# Substitutions in a minibinder against a Myxococcota protein

The starting design is a 64-residue minibinder whose third strand lies along a strand of its target, joined by backbone hydrogen bonds. The target is a gamma-butyrobetaine hydroxylase-like N-terminal domain-containing protein from Myxococcota. All structures and binding effects here are computed, not measured.

Target sequence: MDPRFRCKAIKSPRGGKVTEIEWGDGHRGVYPHDILRGYCPCAGCQGHEGTIKFQYPTGVQLELDGIEPVGNYALRLTWFDGHGSGLYSYVYLRALCHCDECRPGAMKDDRSELPRS

Starting design: QNPEVRRGRRILRRLMREGLARIFPQKDREVAIFFISRKKGKKEWQLYIGPEDEALATVARIVQ

Modelled complex:
């Protein structure tokens, strides 16, 4: 398996706004919760369109309730509003990283549509 | 054999009794261990995915 897509470890302070993922290649991914929830790939959030659109979550939609691995390929994220249908593949998560290297400066504010992964 | 692995297993068993840890099945003889630790007085969710002995050693290092 390509180490860039191997999830090795996750850290998420309770009540925090950011989750970190350590990848098998040593990259430390940074995932603001608005990015994770806003780009939730599930059909309920996105419909059956060809791209993933940012949904602009607010309030308790931004509060992570749980993280569960699904097979060897994805994470299921659950949120305090009861939403939990999003499966985030490791390939998708790697592409979503908002660390300073992956998204320098104003790129952290970009909310453009994403290709489906 | 490895004292860090033995300590990690003991810690994980305790956390699971307290409802503070779960193990998820993985392929290829790996495990995913979810647990809650305290770091600088704050609770933090941790998930580690890898071979069992490495996962247990990681629990021992982090929960220290």

Binder residues 43 to 49 pair with the target from R14 back to K8. The binder's first strand also reaches target E68, P69, G71 and N72. Each step modifies the current lead, the best design so far, and is compared with it.

## Step 1: L47V

Q: Binder L47 shares a backbone hydrogen bond with target I10 and rests against I10 and P69. Should L47V be considered a downgrade from the starting design?

A: Yes, a predicted downgrade, so leucine stays. The variant cannot be placed reliably on the target. Valine may be too short to reach this hydrophobic patch.

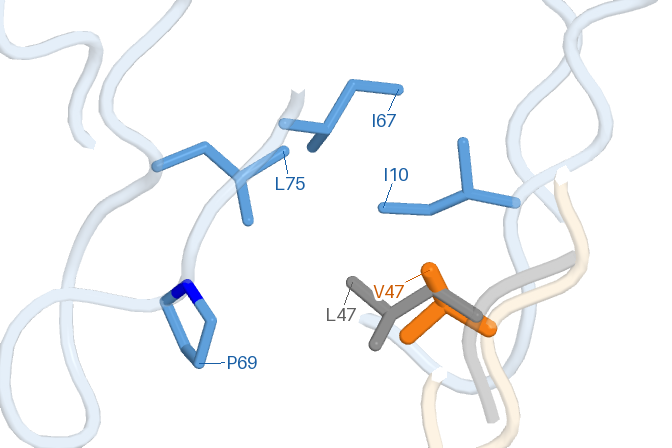
L47V, with the old side chain gray, the new one orange, and target I10, I67, P69 and L75 blue. Each close-up shows one of several predicted models, with close polar atoms joined by dashes; the text goes by what most predictions agree on, which may be fewer bonds.

## Step 2: K43E

Q: Binder K43 pairs its backbone with that of target R14, in a loop. Is the K43E variant a poorer binder than the current lead?

A: No, it is predicted to bind far better and becomes the current lead. E43 keeps the backbone bond, lies against R14 and forms a salt bridge with it. Binder W45 gains contact with target I67, and binder K39 no longer sits near the like-charged target K11. Giving the arginine an oppositely charged partner probably explains much of the gain.

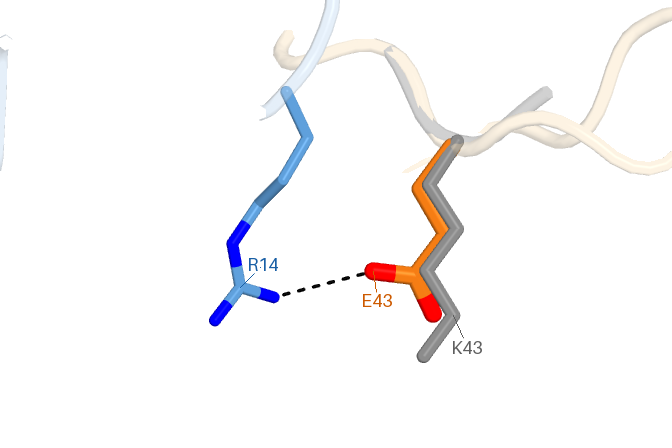
K43E beside target R14.

## Step 3: L47Q

Q: Binder L47 touches the nonpolar target residues I10 and P69. Is there any binding benefit from L47Q?

A: None. It is a large predicted liability, and leucine stays. No dependable bound arrangement emerges. A polar amide probably fits poorly among these hydrophobic side chains.

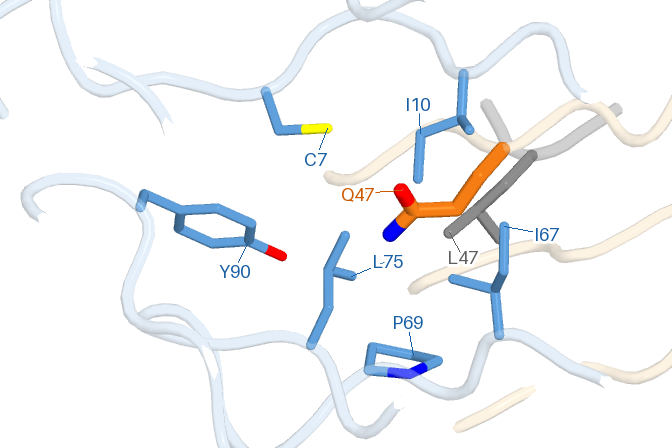
L47Q with target C7, I10, I67, P69, L75 and Y90.

## Step 4: Q46L

Q: Binder Q46, in the third strand, lies against target K11. Would you keep Q46L or drop it?

A: Drop it; predicted binding suffers greatly. Leucine still touches K11, so the contacts do not explain the loss. A purely nonpolar group may be a poor neighbor for the charged lysine.

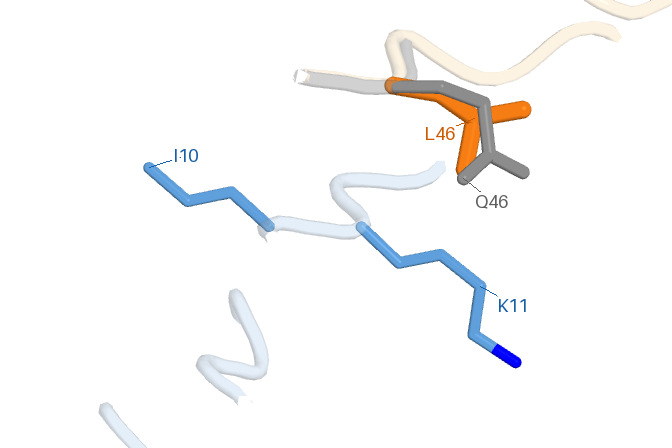
Q46L beside target I10 and K11.

## Step 5: Q46H

Q: Q46H replaces the same glutamine next to target K11. Is it a downgrade from the current lead?

A: No, it is a predicted upgrade and is carried forward. H46 keeps the K11 contact, and binder R22 gains a salt bridge with target E68. Binder K27 loses its hydrogen bond to target N72, and binder W45 its packing against target S12. Histidine may suit K11 because, unlike leucine, it remains polar, though the new salt bridge could also contribute.

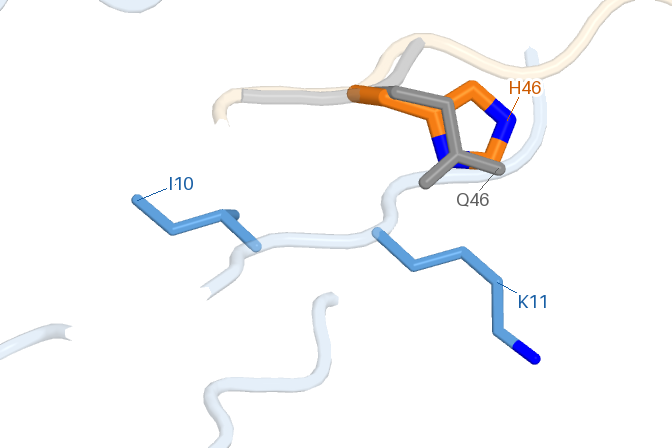
Q46H beside target I10 and K11.

## Step 6: W45L

Q: Binder W45 pairs its backbone with target S12 and covers target L64, D65, G66 and I67. Does W45L make a poorer binder?

A: No, it is modelled as a better binder and becomes the current lead. L45 keeps the backbone bond and touches target R14, L64 and D65. Binder K27 regains its bond to target N72, while binder A32 and F34 gain contact with target P69 and G66, respectively. A smaller side chain may let the neighboring strand settle closer.

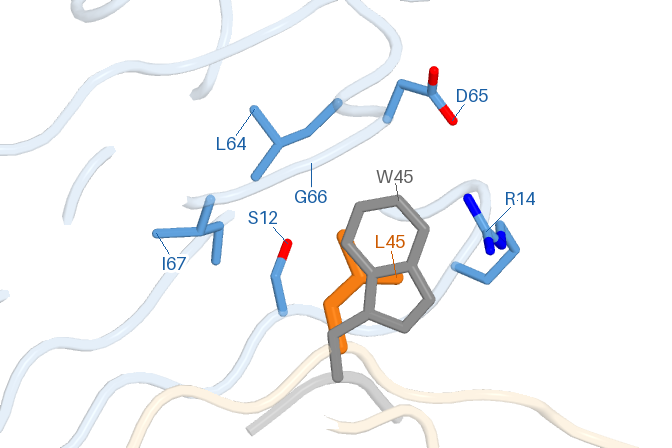
W45L with target S12, R14 and L64 through I67.

## Step 7: E44A

Q: Binder E44, in the third strand, sits against target K11 and P13. Any binding benefit from E44A?

A: No benefit and no harm are predicted, so glutamate stays. Alanine touches only K11, suggesting that the P13 contact adds little.

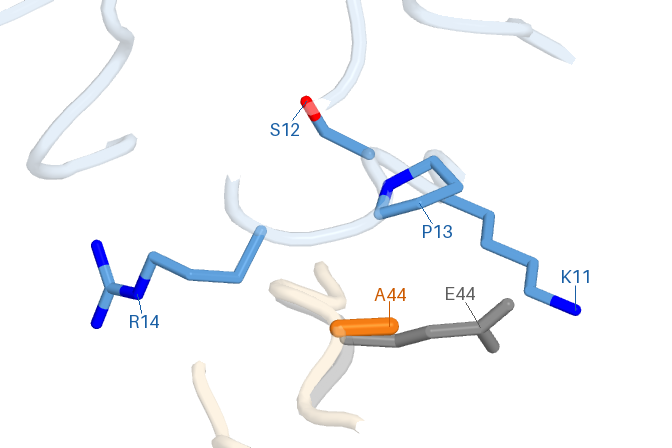
E44A beside target K11 through R14.

## Step 8: E44G

Q: E44G removes the side chain that meets target K11 and P13. Would you keep it or drop it?

A: Either way; computed binding hardly shifts, and the current lead stands. Glycine only grazes target S12, P13 and R14. Binder E43 loses its salt bridge, binder H46 loses contact with target K11, and binder L45 trades target R14 for S12. The contacts do not explain why these losses cost so little, which cautions against crediting step 2 to the salt bridge alone.

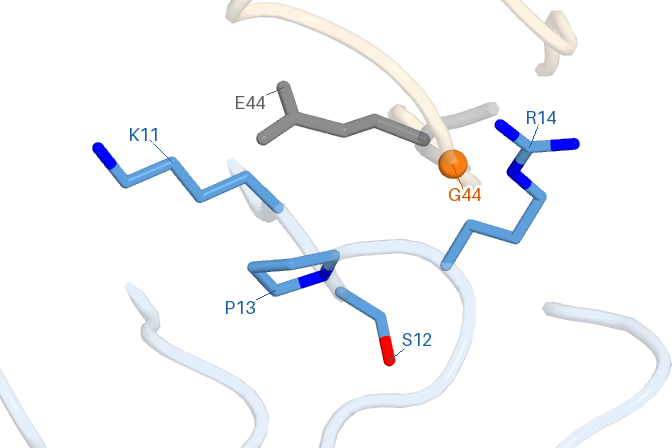
E44G beside target K11 through R14.

## Step 9: F34N

Q: Binder F34, in the second strand, leans on target G66 and I67. Should F34N count as a downgrade?

A: No, the prediction is essentially a lateral move, and phenylalanine stays. N34 hydrogen-bonds to the backbone of target I67, while binder L45 loses contact with target D65. The polar bond may offset the lost packing, or this position may simply matter little.

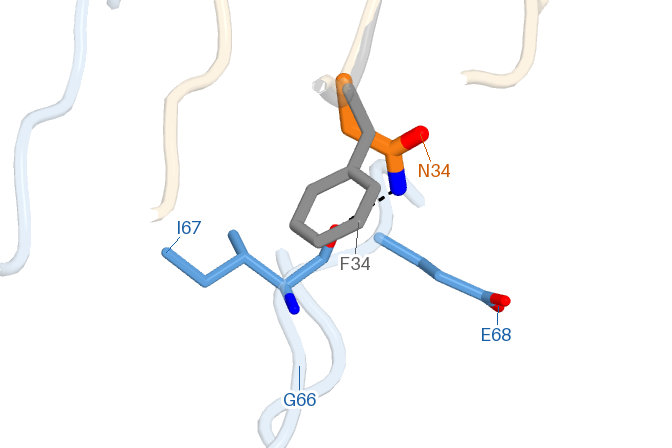
F34N with target G66, I67 and E68.

## Step 10: F34V

Q: F34V replaces the same ring over target G66 and I67. Is this variant a poorer binder?

A: No, it is predicted to be equivalent, leaving the current lead in place. Valine just brushes target I67 and P69, and binder L45 shifts from target R14, L64 and D65 to G66. Together with F34N, this suggests the ring is dispensable.

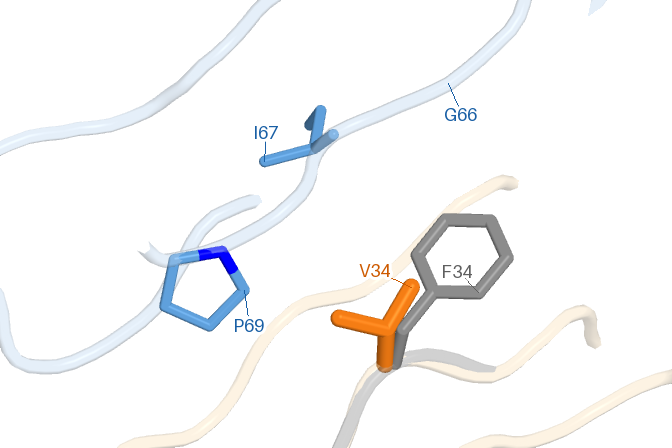
F34V with target G66, I67 and P69.

## Step 11: Y48F

Q: Binder Y48, in the third strand, makes only glancing contact with target K8 and A9. Does Y48F bring any benefit?

A: Neither benefit nor harm is expected, so tyrosine stays. Phenylalanine makes the same faint contact, so the hydroxyl probably does little at the interface.

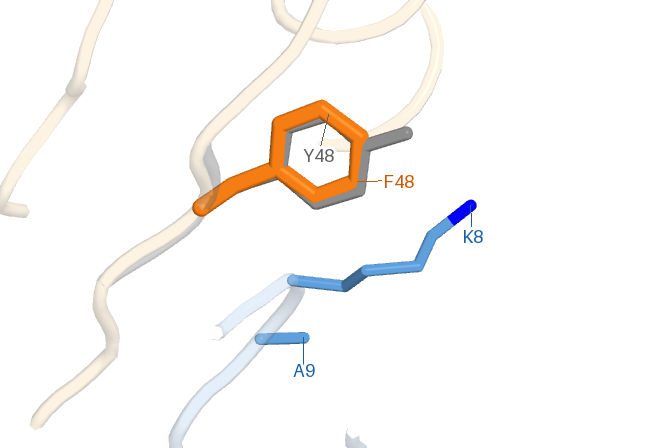
Y48F beside target K8 and A9.

## Step 12: L45M

Q: Binder L45 bonds to the backbone of target S12 and touches target R14, L64 and D65. Would you keep L45M or drop it?

A: Either would do; predicted binding is about the same, and leucine stays. Methionine retains these contacts and adds packing against S12, but the binder loses R22's salt bridge and F34's contact with target G66. Both leucine and methionine seem to fit where tryptophan may be too bulky.

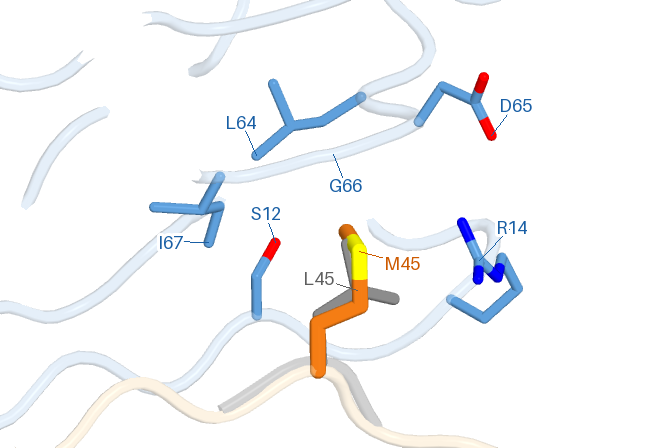
L45M with target S12, R14 and L64 through I67.

## Step 13: E44W

Q: E44W puts a large ring where glutamate meets target K11 and P13. Is that a downgrade?

A: No, it is computed as a lateral move and is not carried forward. Tryptophan touches target K11, S12 and P13, while binder L45 loses contact with target R14. There appears to be room for bulk but little reward for it.

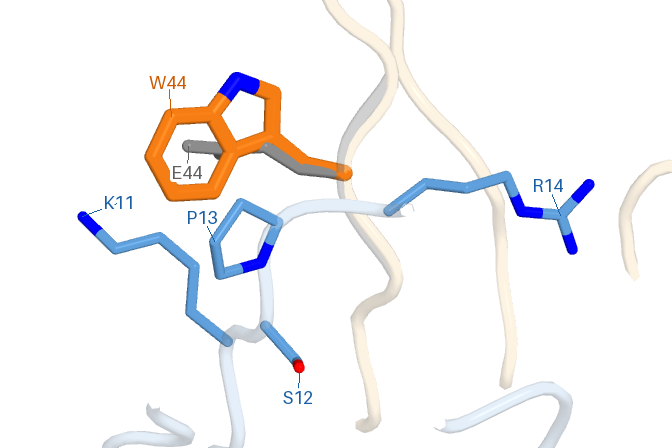
E44W beside target K11 through R14.

## Step 14: E44Y

Q: E44Y replaces that glutamate, next to target K11 and P13, with tyrosine. Is the variant a poorer binder?

A: No, it is modelled as equivalent, and glutamate stays. Tyrosine keeps both contacts, and binder L45 again leaves target R14. A negative charge seems unnecessary here despite the nearby lysine.

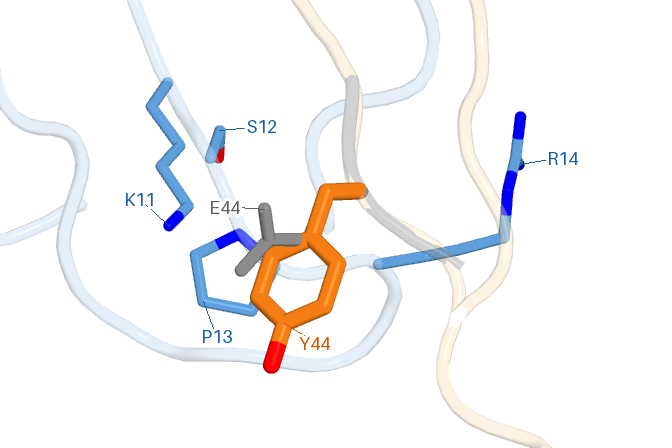
E44Y beside target K11 through R14.

## Step 15: E44L

Q: E44L offers target K11 and P13 an aliphatic neighbor in place of glutamate. Any binding benefit?

A: None is predicted, nor any harm, so the current lead stands. Leucine contacts target K11, S12 and P13, while binder H46 loses its K11 contact. Side-chain chemistry appears to matter little at position 44.

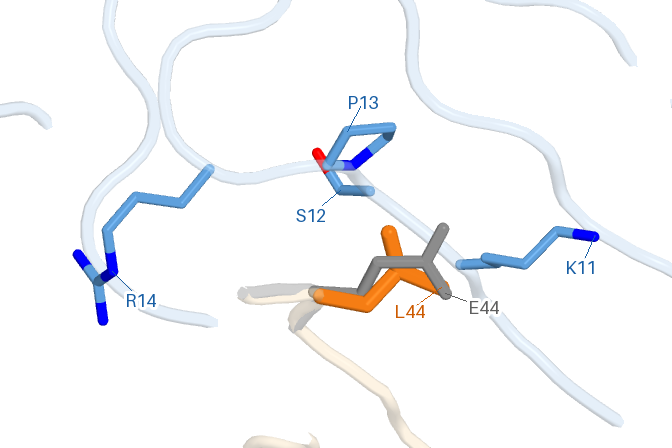
E44L beside target K11 through R14.

## Step 16: K27S

Q: Binder K27, in the first strand, rests against target N72 and makes a backbone hydrogen bond to it. Would you keep K27S or drop it?

A: Either way; expected binding holds level, and lysine stays. Serine has no lasting contact with the target, and binder L45 loses contact with target D65. The N72 interaction is probably peripheral.

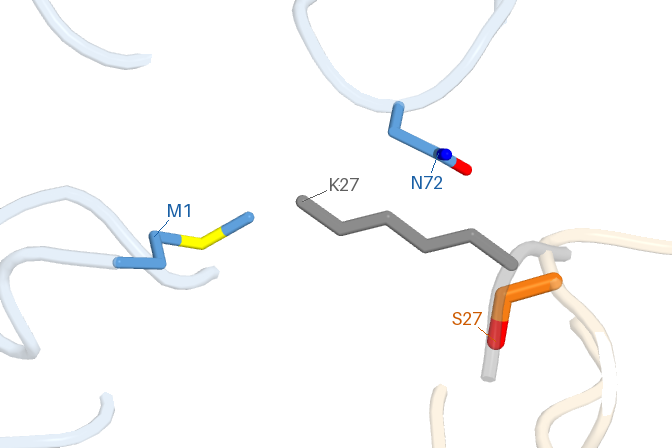
K27S with target M1 and N72.

## What this target wants from a binder

The best design carries K43E+W45L+Q46H. It is predicted to bind far better than the start, with a confidently modelled interface.

Final design: QNPEVRRGRRILRRLMREGLARIFPQKDREVAIFFISRKKGKEELHLYIGPEDEALATVARIVQ

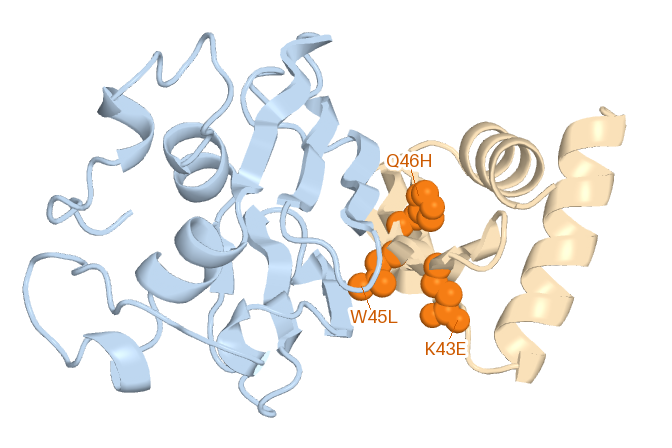
The final complex, with the target pale blue, the binder pale orange and the side chains of K43E+W45L+Q46H as orange spheres.

The predictions favor a strand whose backbone pairs through binder positions 43, 45, 47 and 49 with target R14, S12, I10 and K8. Binder R22, F24 and A32 add contacts around target E68 and P69, and binder E30 forms a salt bridge with target R6, though no substitution tests these four.

Along the pairing strand, the predictions favor glutamate at 43 facing target R14, and a medium hydrophobic side chain, leucine or methionine, at 45. They prefer histidine at 46 beside target K11, and leucine at 47 against target I10, I67 and P69. Binder positions 27, 34, 44 and 48 tolerate the substitutions tried without gaining from them. The choices to avoid, on these predictions, are lysine at 43, tryptophan at 45, leucine at 46, and valine or especially glutamine at 47.